Engineer: The target is a cystatin domain-containing protein from Glossina, the tsetse fly: MLFCKLCVLTILTFASGLEATVDRSGDVTEIENLNEVTKVLENSLSKLAAGEGPKYKLSKLHSAMEGRGVYGKAYYIDADLIDESGKTKICSLSTWSTYDSNEIKITFRCDGEQKLVRKHSL

The starting binder is a nanobody, numbered sequentially along its chain: DVQLQESGGGSVQAGGSLTLSCTASGLVSKIIRMGWYRQAPGKERELIATIFRLGFIVYKDSVQGRFIITRDNTGDNTKSTVTLQMNRLKPEDTAVYYCNTRARSSKTGTWGQGTRVTVSS

Where do they meet?

Analyst: On the target's strands, including Glu30, His62, Tyr76, Asp78, Asp80 and Arg109, and on loops carrying Arg24 and Asp111. All three binder CDRs and some framework take part. The structures and the changes in binding are predictions, not measurements.

Engineer: Each step changes the parent, the best design so far. True or false: p.Phe56Leu in CDR2 hardly alters predicted binding.

Analyst: False; it improves, and this becomes the parent. Leucine packs against target Tyr76 and Arg109 as phenylalanine does. Binder Leu54 gains target Ile90 and Cys91, though two contacts with target Asp78 go. The smaller side chain may let the loop settle differently.

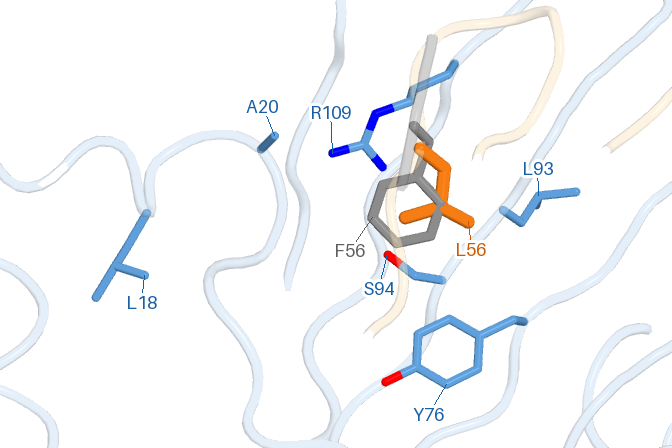
p.Phe56Leu near target Tyr76 and Arg109, with the old side chain gray, the new orange and target residues blue. Only one of the repeated predictions is pictured each time, with dashes for its possible hydrogen bonds; the text counts only contacts that most of the models share.

Engineer: With p.Leu54Glu, also in CDR2, is the binder predicted to be less sticky?

Analyst: Yes, so the parent stays. Glutamate hydrogen-bonds to target Ser92 but loses Ile90 and brings a negative charge near Asp111, which probably repels it.

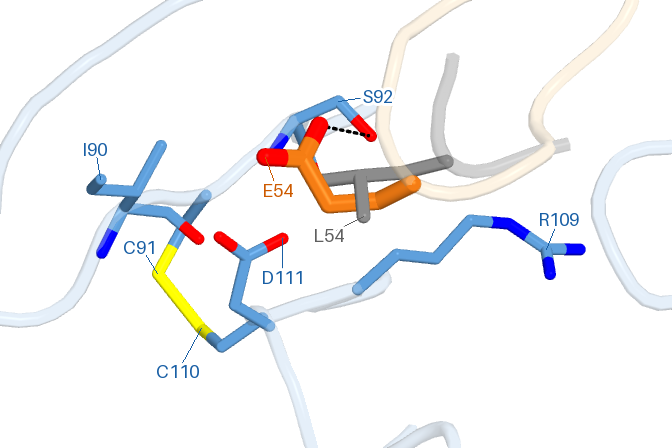
p.Leu54Glu with target Ile90, Ser92 and Asp111.

Engineer: Does p.Leu56Val with p.Arg104Ser in CDR3 raise, lower or preserve predicted binding?

Analyst: It lowers it sharply. Valine loses target Tyr76 and only grazes Arg109. Binder Arg104 forms salt bridges with target Asp78 and Asp80, hydrogen-bonds to His62 and the Ala79 backbone, and lies against Ile90; serine merely brushes His62. Either change could contribute.

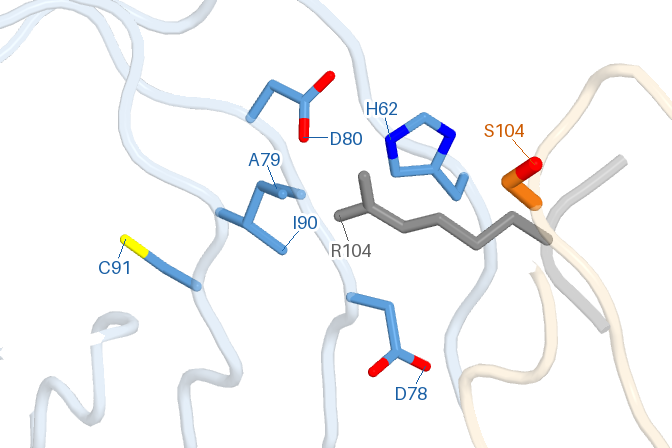
p.Arg104Ser with target His62, Asp78 and Asp80.

Engineer: How does p.Arg104Thr alone affect the modelled bound state?

Analyst: It destabilises it. Threonine scarcely reaches target His62, the salt bridges at this position vanish, and the binder shifts. A short, neutral side chain seems a poor match for this acidic patch.

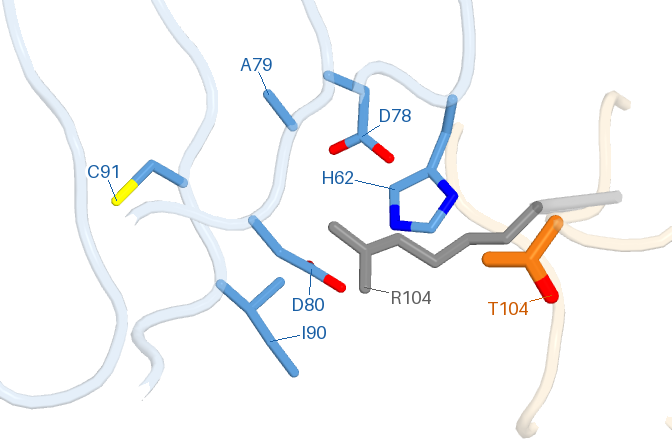
p.Arg104Thr with target His62, Asp78 and Asp80.

Engineer: Claim: the CDR2 variant p.Phe52Met and the parent bind about equally.

Analyst: False; the variant is predicted to bind worse. Methionine trades target Met65 for Tyr76, and binder Leu54 loses target Ile90 and Cys91. The rigid ring may help position the loop.

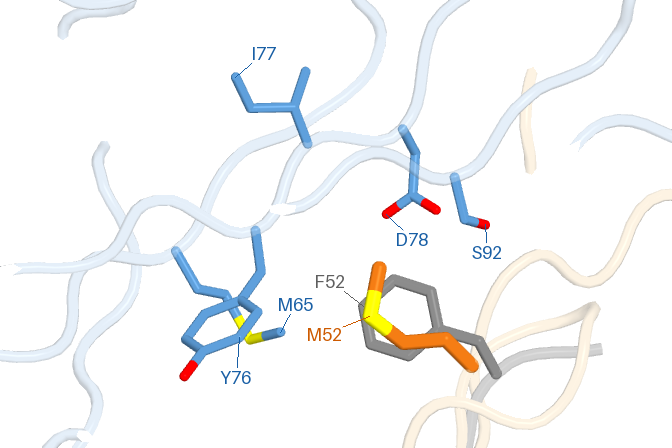
p.Phe52Met with target Met65 and Tyr76.

Engineer: True or false: p.Arg102Ser with p.Arg104Phe, both in CDR3, changes predicted binding very little.

Analyst: False; it deteriorates greatly. Serine gives up the salt bridge to target Glu30, phenylalanine retains only packing on target His62, and the binder moves. This step cannot divide the cost between them.

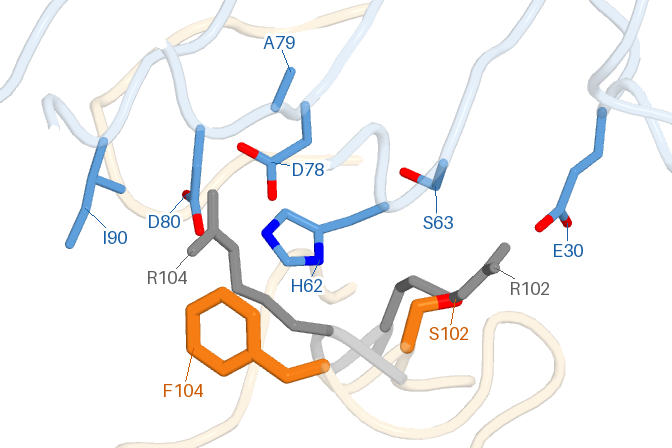
p.Arg102Ser and p.Arg104Phe with target Glu30, His62 and Asp80.

Engineer: Is p.Arg104Tyr expected to make the binder less sticky?

Analyst: Yes. Tyrosine rests against target His62 but replaces none of arginine's polar contacts. Bulk apparently cannot substitute for positive charge here.

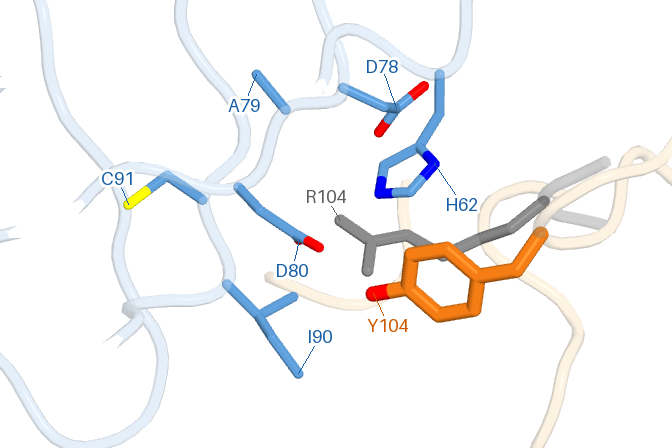
p.Arg104Tyr with target His62, Asp78 and Asp80.

Engineer: Do p.Ile32His in CDR1 and p.Val58Arg in CDR2 together raise, lower or preserve predicted binding?

Analyst: They lower it. Histidine adds hydrogen bonds to target Ser63 and Asp78, and arginine to Ser25 and Tyr76. However, packing on target Val28, Met65, Ile90 and Cys91 is lost. The new bonds may not repay that, though neither change is isolated.

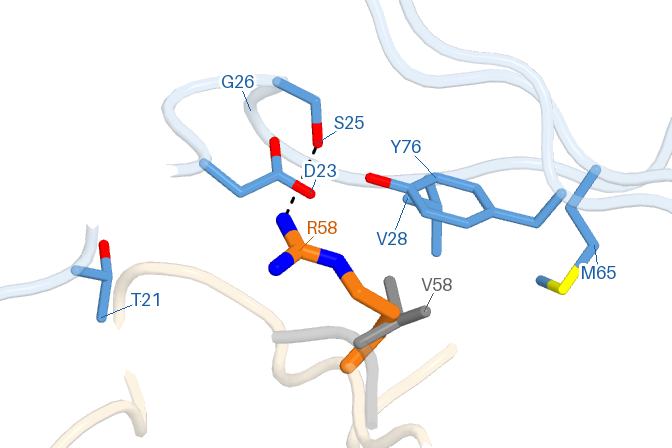
p.Val58Arg with target Ser25, Val28 and Tyr76.

Engineer: What does p.Leu54Lys do to the modelled bound state?

Analyst: It destabilises it. Lysine gains a salt bridge to target Asp111 but loses Ile90 and Cys91. With Arg109 also nearby on the target, either charge may be awkward here.

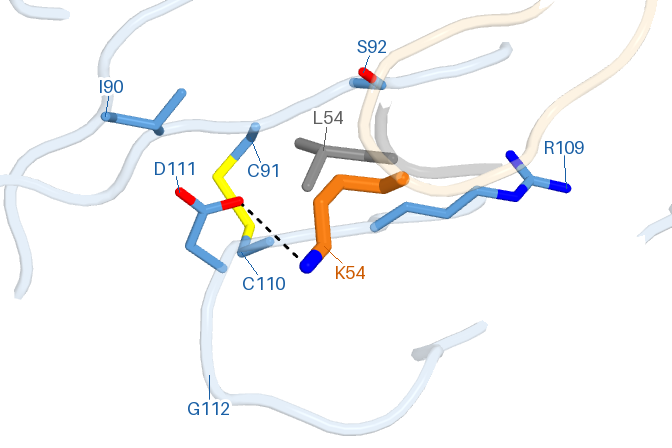
p.Leu54Lys with target Ile90, Arg109 and Asp111.

Engineer: Claim: p.Ile32Leu with p.Leu54Asn binds about as well as the parent.

Analyst: False; it is predicted to bind better and becomes the parent. Leu32 keeps target Asp78 and adds His62. Asn54 exchanges some packing for hydrogen bonds to target Asp111 and the backbones of Ile90 and Arg109, plausibly because a neutral amide can both donate and accept. Binder Tyr37 also gains a hydrogen bond to target Glu30. The two changes share the credit.

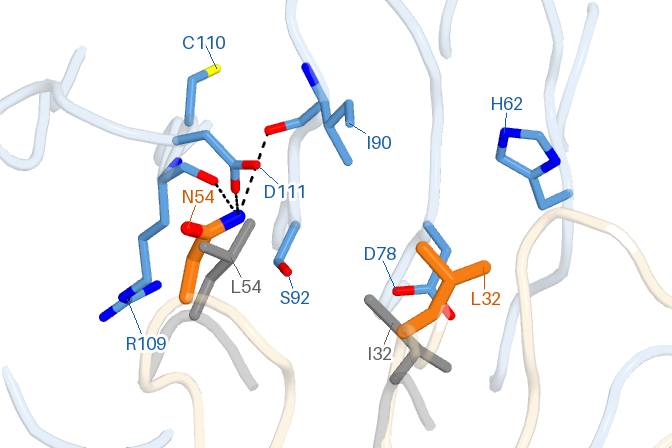
p.Ile32Leu and p.Leu54Asn with target His62, Ile90, Arg109 and Asp111.

Engineer: True or false: p.Ser106Ala with p.Gly109Asn, in CDR3, barely alters predicted binding.

Analyst: True, so the parent stays. Binder position 106 has no lasting contact either way. The new asparagine hydrogen-bonds to target Glu30, while binder Phe52 loses target Met65, perhaps offsetting it.

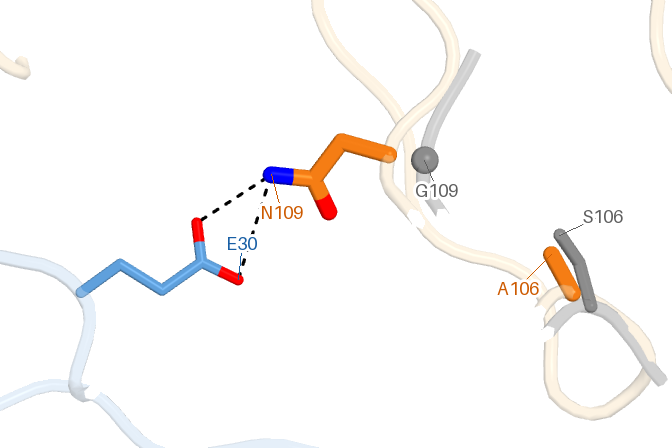
p.Ser106Ala and p.Gly109Asn with target Glu30.

Engineer: With p.Arg102Phe, is the binder predicted to be less sticky?

Analyst: No, about equally sticky, and the parent stays. The salt bridge to target Glu30 gives way to packing against His62 and Ser63, which may compensate.

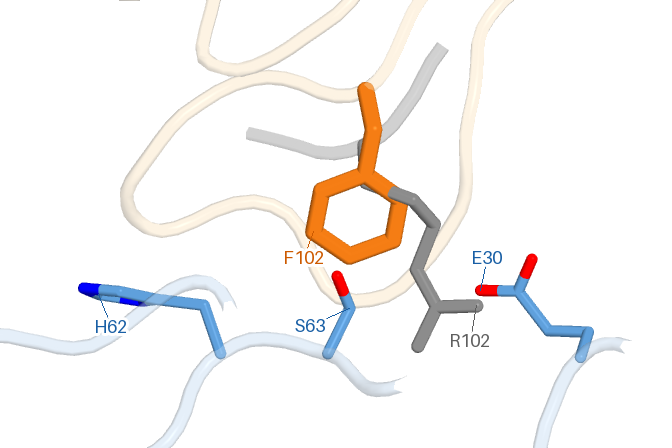
p.Arg102Phe with target Glu30, His62 and Ser63.

Engineer: Does p.Val58Ile with p.Ser105Gly in CDR3 raise, lower or preserve predicted binding?

Analyst: It preserves it, and neither is kept. Isoleucine covers target Val28 and Tyr76 as valine does, and binder position 105 makes no steady contact.

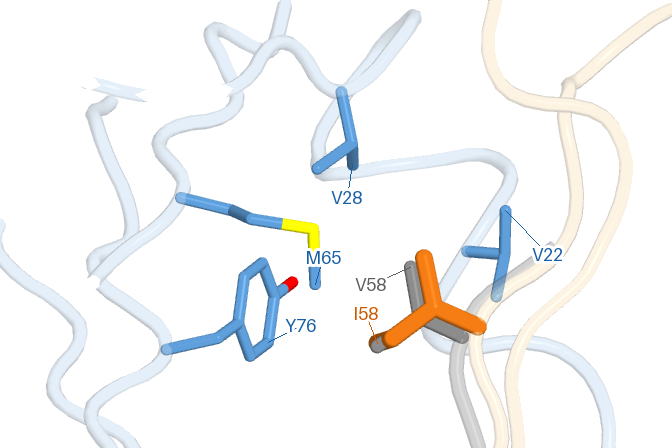
p.Val58Ile with target Val28 and Tyr76.

Engineer: How do p.Asn54Thr and p.Leu56Phe together affect the modelled bound state?

Analyst: It is essentially unaltered, so the parent stays. Threonine replaces asparagine's hydrogen bonds with one to target Ser92, and phenylalanine keeps Tyr76 and Arg109. The contacts don't explain why undoing the first step costs nothing apparent here.

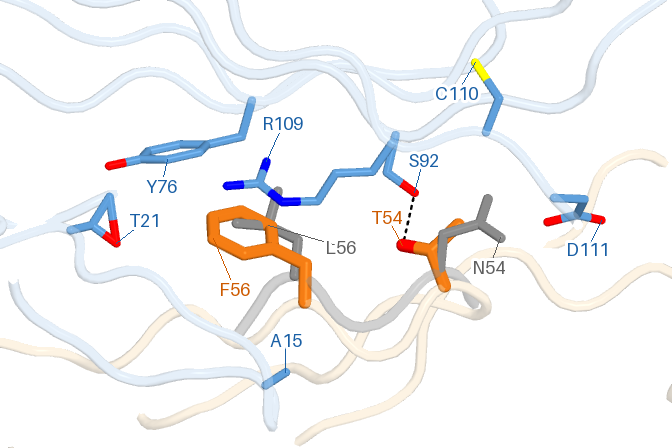
p.Asn54Thr and p.Leu56Phe with target Tyr76, Ser92 and Arg109.

Engineer: Claim: p.Phe52Trp and the parent bind about equally.

Analyst: False; the variant is predicted to bind worse. Tryptophan adds target Tyr76 and a hydrogen bond to Asp78, but binder Tyr37, Arg53 and Asn54 lose target Glu30, Ile90 and Cys110, respectively. The larger ring may displace its neighbours.

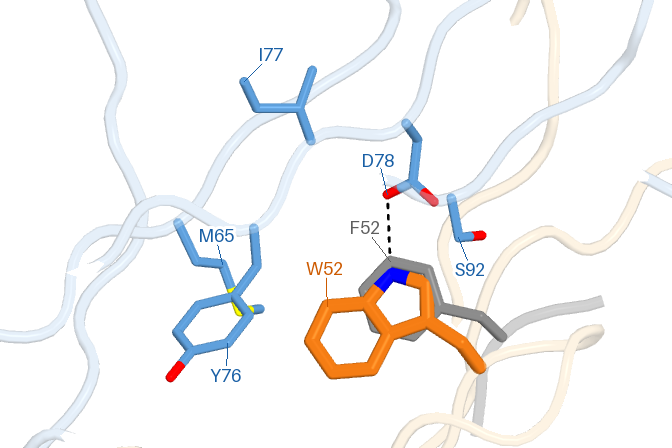
p.Phe52Trp with target Met65, Tyr76 and Asp78.

Engineer: True or false: p.Ser105Gly alone changes predicted binding very little.

Analyst: True, and it is not kept. Serine has no stable partner, and glycine only skims target His62.

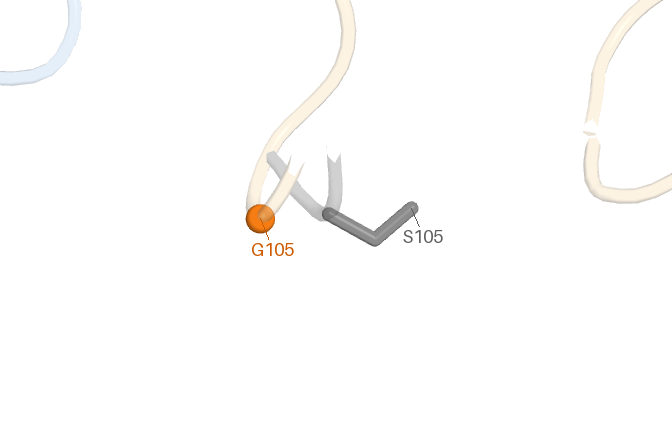
p.Ser105Gly, with no target residue close enough to draw.

Engineer: Is p.Tyr59His in CDR2 expected to make the binder less sticky?

Analyst: No, about equally sticky, so the parent stays. Tyrosine only brushes target Arg24 and Val28, and histidine only Val28, so little seems at stake.

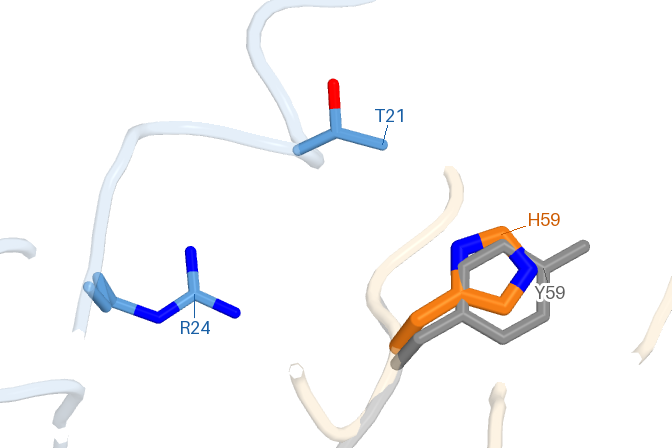
p.Tyr59His with target Thr21 and Arg24.

Engineer: Which design comes out best?

Analyst: The one carrying p.Ile32Leu, p.Leu54Asn and p.Phe56Leu, predicted to bind far better than the start, with a confidently modelled interface: DVQLQESGGGSVQAGGSLTLSCTASGLVSKILRMGWYRQAPGKERELIATIFRNGLIVYKDSVQGRFIITRDNTGDNTKSTVTLQMNRLKPEDTAVYYCNTRARSSKTGTWGQGTRVTVSS

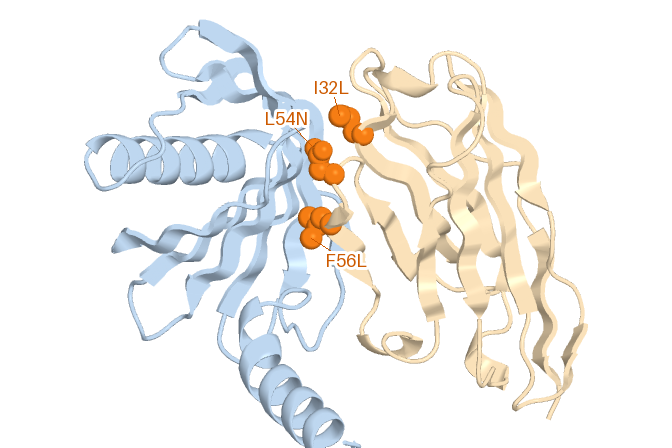
The final complex, target pale blue and binder pale orange, with changed side chains as orange spheres.

Engineer: So what does this target want from a binder?

Analyst: The predictions favor arginine at binder position 104, facing target Asp80, and phenylalanine at 52, against Met65. They favor leucine at 56 and valine or isoleucine at 58, around target Tyr76. Leucine at 32 and asparagine at 54 help as a pair, and threonine at 54 is tolerated alongside Phe56.

Binder Arg33, Arg53, Lys60 and Asp61 supply further salt bridges, to target Glu30 and Asp78, Asp111, Asp27 and Arg24, respectively, though no step tests them. Binder positions 59, 105 and 106 look permissive, and 102 accepts arginine or phenylalanine.

The predictions argue against replacing Arg104, putting either charge at 54, using methionine or tryptophan at 52, and adding hydrogen bonds at the expense of neighbouring packing.